Designing a minibinder against lysophospholipase L1

The starting design is a 72-residue minibinder whose three helices rest against lysophospholipase L1 from Rhodobacterales, on a surface that mixes acidic side chains, exposed backbone and small hydrophobic patches. All structures and outcomes described here are computed predictions, and none has been measured.

Target sequence: MPTILTFGDSNTHGTQPMRSRSSDLPRHARRWPVILGEELGWDVVEEGLPGRTFAFPDAEMGPHMDGRIGLFIALESHGPIDALTLMLGTNDLKAQFGASPGEIAQAAGFHLDVALSDEMQDRHGGFEPFLILPPKPFAAGCLAEIYEGAAEKAQAVQDAIRAQADARDVAVFDANSVVSVSDIDGVHLDTSSHETLGRAVAEFIVAEIVEA

Starting binder: MTAEELVEKLRRIKRNYRGGGPDRDPDLEGLSAQELHIERRKANRELFASLSEEDQERLREGYRENAPPLLR

Folding the sequences together gives this model.
């Protein structure tokens, strides 16, 4: 049975839309990696960390929010895998980072270079990395100050991330084609969006890994 | 390339990631992981394009029991 590692942030973890900064709702039971595994008939290794970025340590949440640290840990702690999804970039758009599209894209390229490296490919006996462009955030609700300016920057960032994947012949799925974030907090996916995203990613992957 | 030849090429590529043992295909021995990735991507895209629209739709619906006979 093939194995897929889903590497991402709170929308991969299954964080519910937040009505307040103190929200304590449990993660979605039917989050998109779970739906993906059902649709493919594959094993899923979930590596969604709320707050994970492509490029930045976080002064409050910790230095491990920089996804480059977690990627090594995930690829060395699990396996062999047959596929990897990378869905990050939402937290990089937080106002606190003041990030340029170039900074974020360069770190996305680093993630892809690690995944495609001789060392990681040999470790897993060959696997296919995929890039998922996340649903674009906007400033709303209790997270509005954190995501101030994010909506204006998101398209340029996603164009720059896509260019990194294209340069490496990594297939890209744009989650914006099928889902939008909840209006509650402008960041997180609701239940129906998780189901839609999981099915769409499964359809995308079977077209790209015909023989597994 | 025929669909059968593409399936066999993909299986050869997979074997060459297996840590460099004596079963490695000498025609692939000198390729880096990135070069093998490119070859795998080409072969997968060509294989998918060689399938009928009906078989493509079966795969996109995500049902393993609907996989084309070649891939079962």
């Amino acid at each position: 049975m093939p194995t897929i590692l889903t590497f991402g942030d709170s929308n991969t973890h299954g964080t519910q839309p937040m009505r307040s900064r103190s929200s304590d709702l449990p993660r979605h039971a039917r989050r998109w990696p779970v739906i993906l595994g059902e649709e493919l008939g594959w094993d899923v290794v979930e590596e969604g960390l709320p707050g994970r970025t492509f490029a930045f340590p976080d002064a409050e949440m910790g230095p491990h929010m920089d996804g480059r640290i977690g990627l090594f840990i995930a690829l060395e702690s699990h396996g062999p895998i047959d596929a990897l999804t990378l869905m990050l970039g939402t937290n990089d758009l937080k106002a606190q980072f003041g990030a340029s599209p170039g900074e974020i894209a360069q770190a996305a390229g680093f993630h892809l270079d690690v995944a495609l490296s001789d060392e990681m490919q040999d470790r897993h006996g060959g696997f296919e990395p995929f890039l998922i462009l996340p649903p674009k955030p906007f400033a709303a609700g209790c997270l509005a100050e954190i995501y101030e300016g994010a909506a204006e920057k998101a398209q340029a960032v996603q164009d720059a991330i896509r260019a990194q994947a294209d340069a490496r012949d990594v297939a890209v799925f744009d989650a914006n084609s099928v889902v939008s974030v909840s209006d509650i907090d402008g960041v997180h996916l609701d239940t129906s969006s998780h189901e839609t995203l999981g099915r769409a990613v499964a359809e995308f992957i079977v077209a790209e890994i015909v023989e597994a | 390339m025929t669909a059968e030849e593409l399936v066999e090429k993909l299986r050869r590529i997979k074997r060459n990631y297996r840590g460099g043992g004596p079963d490695r295909d000498p025609d692939l021995e000198g390729l880096s992981a990135q070069e093998l990735h490119i070859e795998r991507r080409k072969a997968n895209r060509e294989l998918f394009a060689s399938l009928s629209e009906e078989d493509q739709e079966r795969l996109r619906e995500g049902y393993r029991e609907n996989a084309p006979p070649l891939l079962r």

In binder helix 1, Arg11 and Lys14 form salt bridges with target Glu211 and Asp82, respectively. Helix 2 runs from Ala33, against target Asp118, through Arg40 and Arg41, both paired with target Glu128, to Leu47 and Phe48, against target Val210. Helix 3 rests near target Val206. This design is the first lead, and each mutant is built from, and compared with, the current lead.

The first mutant combines L47W, A67P and L71Y, and predicted binding is improved. Binder Leu47 and Leu71 both lay against target Val210. Trp47 only grazes it, while Tyr71, in the binder's tail, lies on target Gly126 and Phe127 and hydrogen-bonds to the latter's backbone. Pro67 meets target Leu40 and Val206, where alanine had no steady partner. The binder shifts, losing the Arg11 and Lys14 salt bridges. A better-anchored tail may outweigh that loss, though no single change can be credited. All three are carried forward.

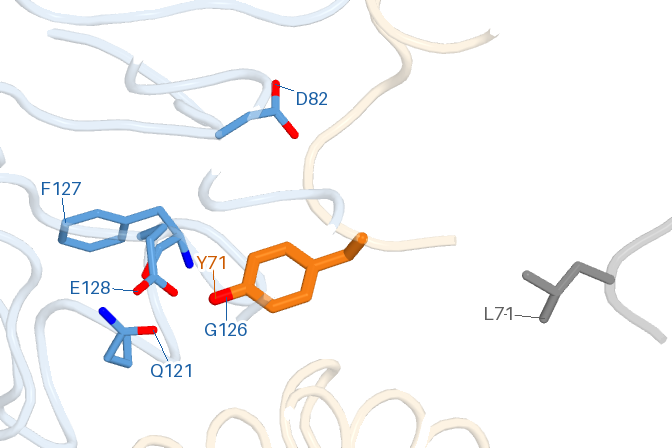
L71Y near target Gly126, Phe127 and Glu128, with the old binder laid onto the new pose, the old side chain gray, the new one orange and target residues blue. The close-ups each come from a single predicted structure, whose polar contacts are dashed; some don't hold up in repeat predictions, and the text doesn't count them.

R45N, in helix 2, is expected to hurt. Arg45 forms a salt bridge with target Asp169 and touches target Ala212. With the shorter, neutral asparagine the binder has no reliable placement, probably because the charge pair is gone.

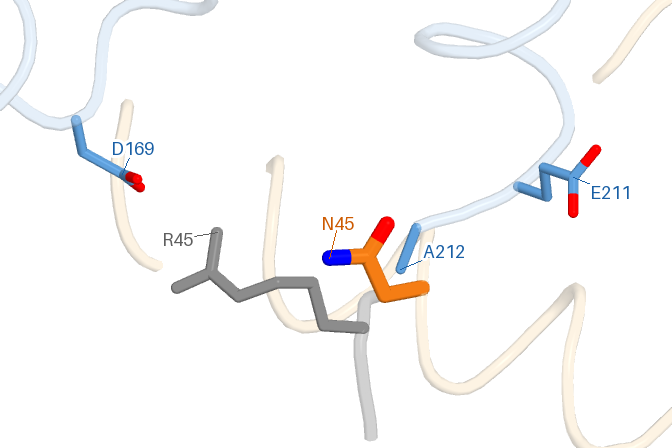
R45N beside target Asp169, Glu211 and Ala212.

F48R also brings a predicted loss. The ring of binder Phe48 covers target Val210 and Glu211, whereas the mutant's position is uncertain. Arginine could in principle pair with the glutamate, but nonpolar packing seems to matter more here.

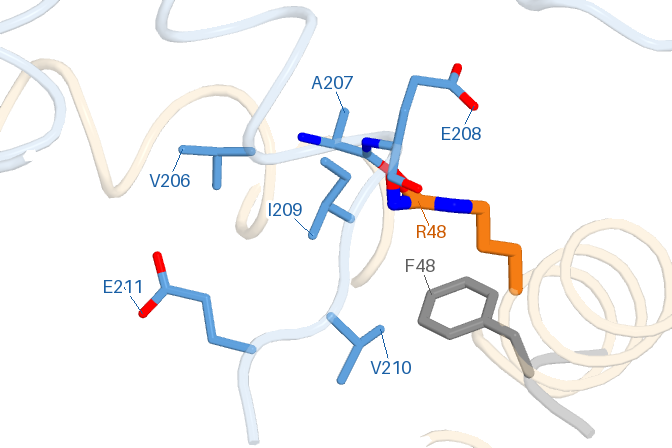
F48R with target residues Val206 through Glu211.

R24H with R60E gives a large predicted gain. Loop position 24 has no steady contact before or after. In helix 3, Arg60 had a salt bridge with target Glu211, and Glu60 now puts a like charge beside it, so the local contacts do not explain the result. The binder does shift, bringing its Met1, Leu6 and Val7 onto target Val210, Ile209 and Pro2, and this hydrophobic packing may contribute. The double mutant becomes the current lead.

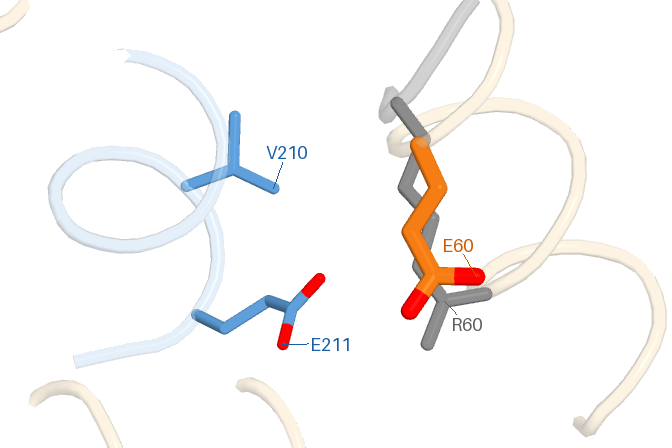
R60E beside target Val210 and Glu211.

Together, K14Y, H24G and Q34K are strongly disfavored by the calculation. In the current lead, Lys14 again pairs with target Asp82, and it hydrogen-bonds to the backbone of target Ile81, His124 and Gly126. Binder Gln34 lies against target Leu116, sharing a backbone hydrogen bond, while His24 has no steady partner. No dependable complex is predicted, and this mutant alone cannot show which change is responsible.

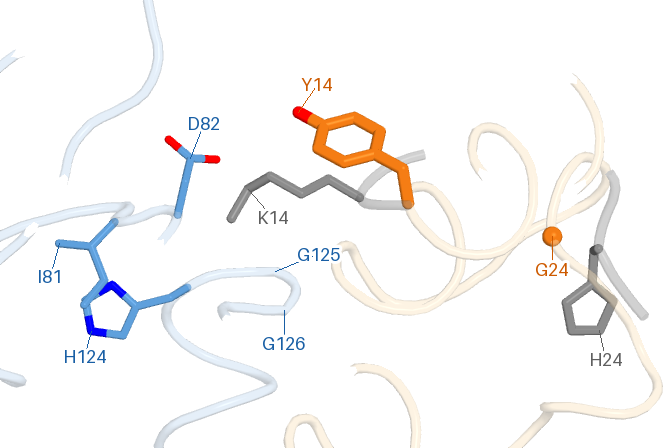
K14Y and H24G laid onto the earlier pose, with target Ile81, Asp82 and His124 through Gly126.

The conservative pair L59I and R72K reduces predicted binding. In helix 3, Ile59 sits against target Val210, which leucine only brushed, and binder position 72 stays free. Binder Gln34 loses its backbone hydrogen bond to target Leu116, suggesting that mild changes can carry a cost elsewhere in the interface.

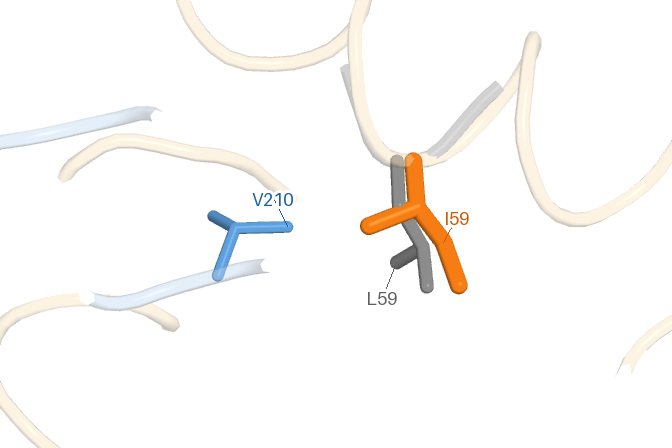
L59I beside target Val210.

R41V is computed to be highly unfavorable. From the middle of helix 2, Arg41 forms salt bridges with target Glu128, Asp169 and Glu208 and hydrogen-bonds to that aspartate's backbone. Valine has neither the reach nor the charge for this acidic cluster, a likely reason the mutant finds no clear binding position.

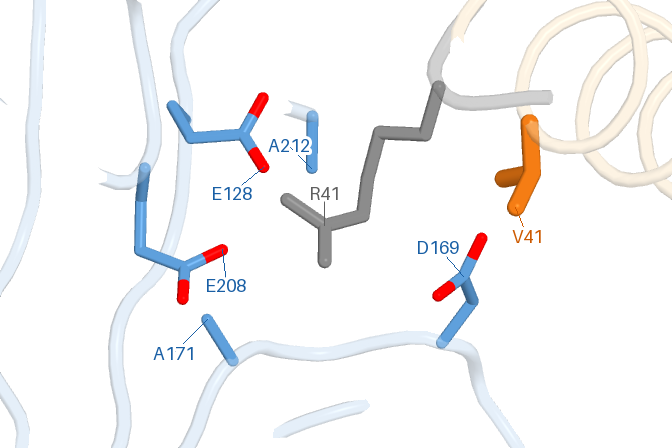
R41V laid onto the earlier pose, among target Glu128, Asp169 and Glu208.

K14Y on its own produces a large predicted loss. The binder cannot be placed reliably, so this change would suffice to explain its earlier result alongside H24G and Q34K. Lysine's flexible, charged tip can serve target Asp82 and nearby backbone carbonyls at once, which a neutral ring presumably cannot.

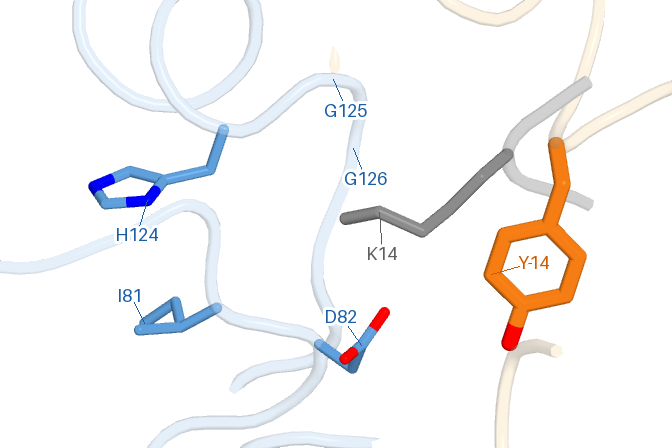
K14Y laid onto the earlier pose, near target Ile81, Asp82, His124 and Gly126.

With S32L, predicted binding is sharply reduced. Ser32, in the loop before helix 2, makes only glancing contact with target Asp118, yet the mutant has no well-defined pose. That contact hardly explains so large an effect. Serine often caps the start of a helix, and leucine may remove such a cap or crowd the site.

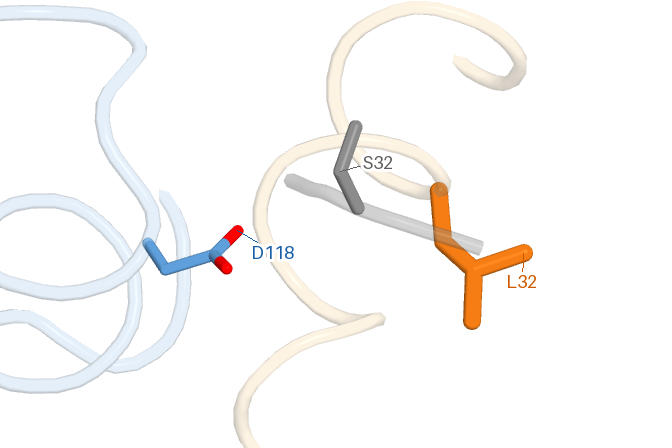
S32L laid onto the earlier pose, beside target Asp118.

A33H and I38Q, both in helix 2, are expected to hurt badly. Ala33 fits against target Asp118 and Gln121, close enough for its backbone to hydrogen-bond to the aspartate, while Ile38 just skims target Arg168 and Asp169. The mutant does not dock convincingly. Histidine may be too bulky for so close an approach, but its effect is not isolated.

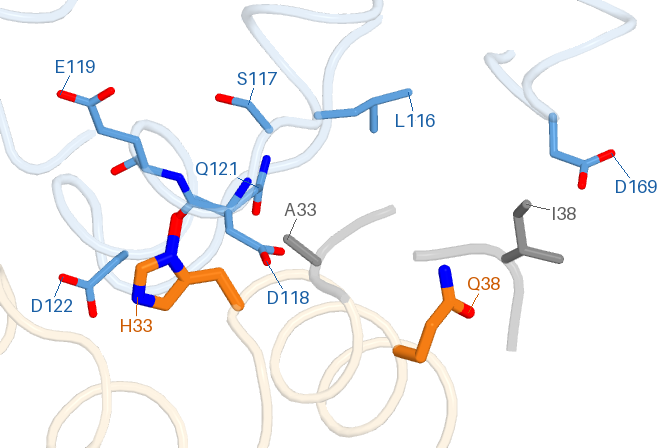
A33H and I38Q with target Leu116, Asp118, Gln121 and Asp169.

The combination of L10N, K14Y and N44Q is computed to be unfavorable. Asn10 gives up leucine's hydrophobic contacts with target Pro2, Trp42 and Ile209. In a shifted pose, Tyr14 hydrogen-bonds to target Asp122 in place of lysine's pairing with target Asp82, and Gln44 keeps asparagine's bond to the backbone of target Val210. Tyrosine can thus find partners in this setting, but the current lead stays ahead.

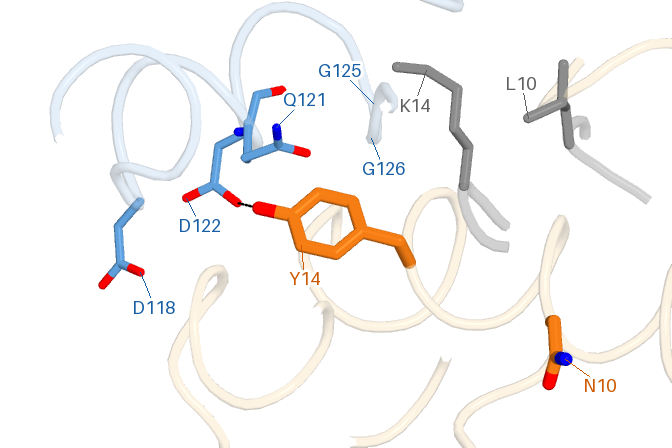
K14Y and L10N, with the old binder laid onto the new pose, and target Gln121, Asp122, Gly125 and Gly126.

Y17R is heavily disfavored by the calculation. In helix 1, Tyr17 lies across target Gln121, Asp122, Gly125 and Gly126 and hydrogen-bonds to the aspartate. Arginine leaves the pose unresolved despite the nearby negative charge, which suggests that a flat ring suits this backbone-rich patch better.

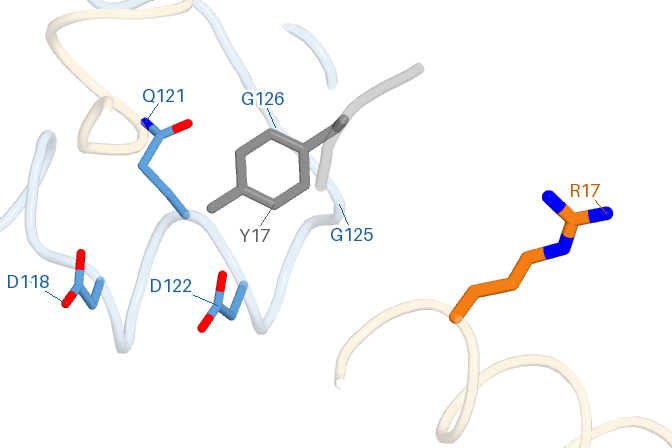
Y17R laid onto the earlier pose, near target Gln121, Asp122, Gly125 and Gly126.

A mutant carrying R40A, R41K and R72N shows a large predicted loss. No trustworthy pose emerges. Alanine cannot keep the salt bridge from Arg40 to target Glu128, and Lys41, though still positive, has fewer hydrogen-bond donors than arginine for the acidic cluster. Binder Arg72 had no steady contact, so the helix 2 changes are the likelier cause.

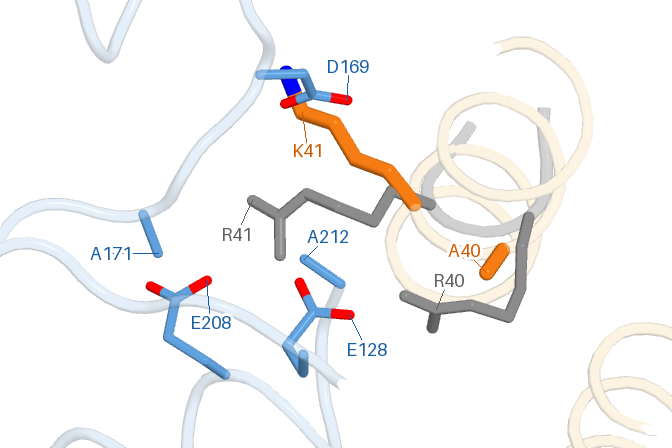
R41K and R40A laid onto the earlier pose, with target Glu128, Asp169 and Glu208.

S32R with R72V greatly reduces predicted binding. Neither original residue contributes much direct contact, yet the binder's placement becomes uncertain. Even a positive side chain near target Asp118 appears not to substitute for the small serine, in keeping with S32L.

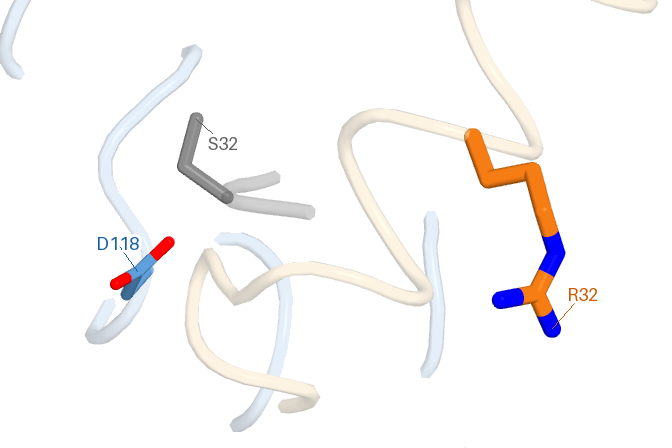
S32R laid onto the earlier pose, beside target Asp118.

L10K and F48L together are disfavored by the calculation. Lys10 leaves target Pro2 and Trp42 and hydrogen-bonds to the backbone of target Ile209 and Val210, while Leu48 keeps phenylalanine's partners. As the binder shifts, its Met1, Leu6 and Val7 lose their hydrophobic contacts, and the new hydrogen bonds apparently do not compensate.

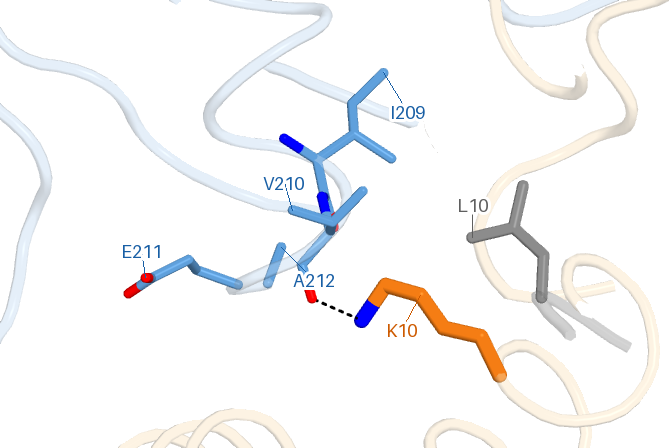
L10K, with the old binder laid onto the new pose, near target Ile209 through Ala212.

G20D is expected to help. Neither glycine nor aspartate at this loop position has a steady target contact, so the effect seems indirect, perhaps through a less flexible loop. The pose shifts: binder Leu10 gains target Val210, and Lys14 bonds to the backbone of target Ile209. Binder Met1, Leu6 and Val7 lose their contacts here too, so those are dispensable in this arrangement. This mutant becomes the current lead.

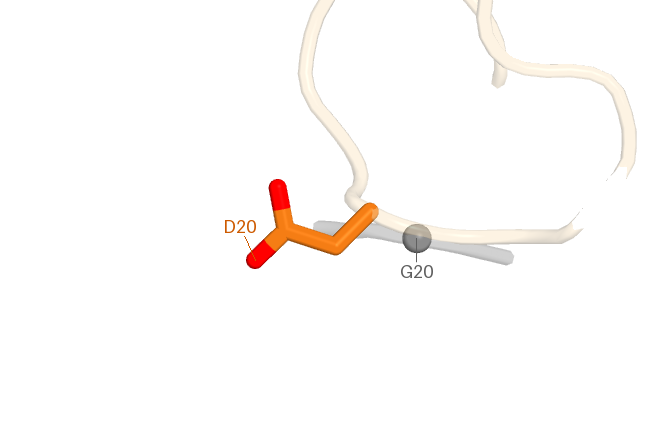
G20D, with no target residue near enough to be drawn.

In the tail, P67I, L70F and R72Y are computed to be very unfavorable. In the current lead, Pro67 rests on target Pro2 and Trp42, and Leu70 on target Ile209. Arg72, previously free, now pairs with target Asp82 and bonds to the backbone of target Ile81. In the mutant, Ile67 only brushes target Glu39 and Leu40, while Phe70 and Tyr72 hold no steady contact. Release of the tail probably accounts for the loss.

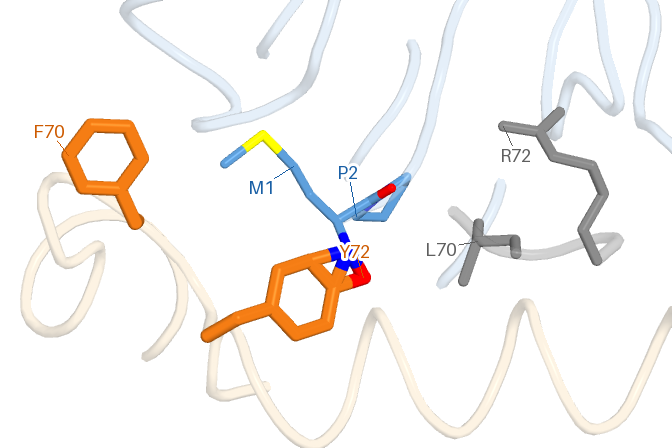
R72Y and L70F, with the old binder laid onto the new pose, and target Met1 and Pro2.

R18S with S32M brings a large predicted loss. Binder Arg18 has no steady partner and Ser32 only grazes target Asp118, yet the mutant has no reliable pose. Every larger residue tried at position 32 has fared this way, pointing to a structural role for serine, although only S32L tests it alone.

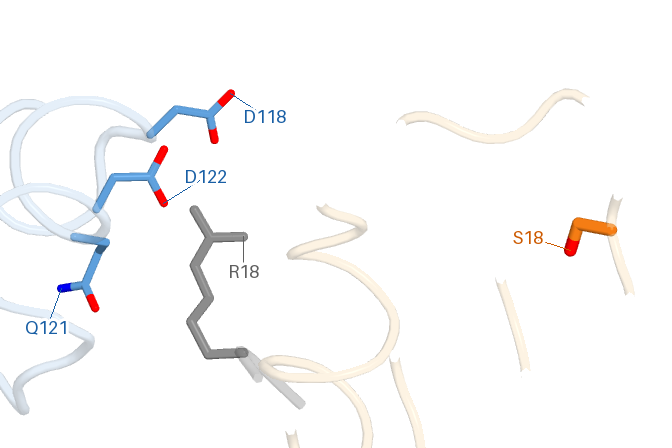
R18S laid onto the earlier pose, with target Asp118, Gln121 and Asp122.

The best design overall is the G20D mutant, which also carries R24H, L47W, R60E, A67P and L71Y. Its predicted binding is greatly improved over the start, and its interface is modelled with confidence.

Final binder: MTAEELVEKLRRIKRNYRGDGPDHDPDLEGLSAQELHIERRKANREWFASLSEEDQERLEEGYRENPPPLYR

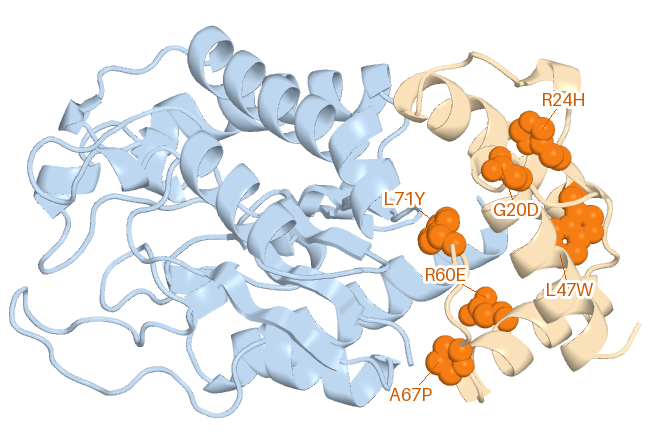
The whole final complex, with the target pale blue, the binder pale orange and side chains that differ from the start as orange spheres.

Against this target, the predictions favor a central helix with arginines at 40, 41 and 45 facing the acidic cluster of target Glu128, Asp169 and Glu208. They favor small residues at binder positions 32 and 33, beside target Asp118, and a nonpolar ring at 48, over target Val210. The preferred tail has Pro67 and Leu70 on the hydrophobic patch of target Pro2, Trp42 and Ile209, Tyr71 against target Gly126 and Phe127, and Arg72 paired with target Asp82. In helix 1 the calculations prefer Leu10, Lys14 and Tyr17, though their contacts vary with the pose and Tyr17 is not among the final ones.

The predictions disfavor shortening the central arginines, adding bulk at the start of helix 2, and putting polar or charged residues in place of those that pack. They also show that a salt bridge can sometimes be given up, as at position 60, so each change is best judged by how the whole binder is predicted to sit.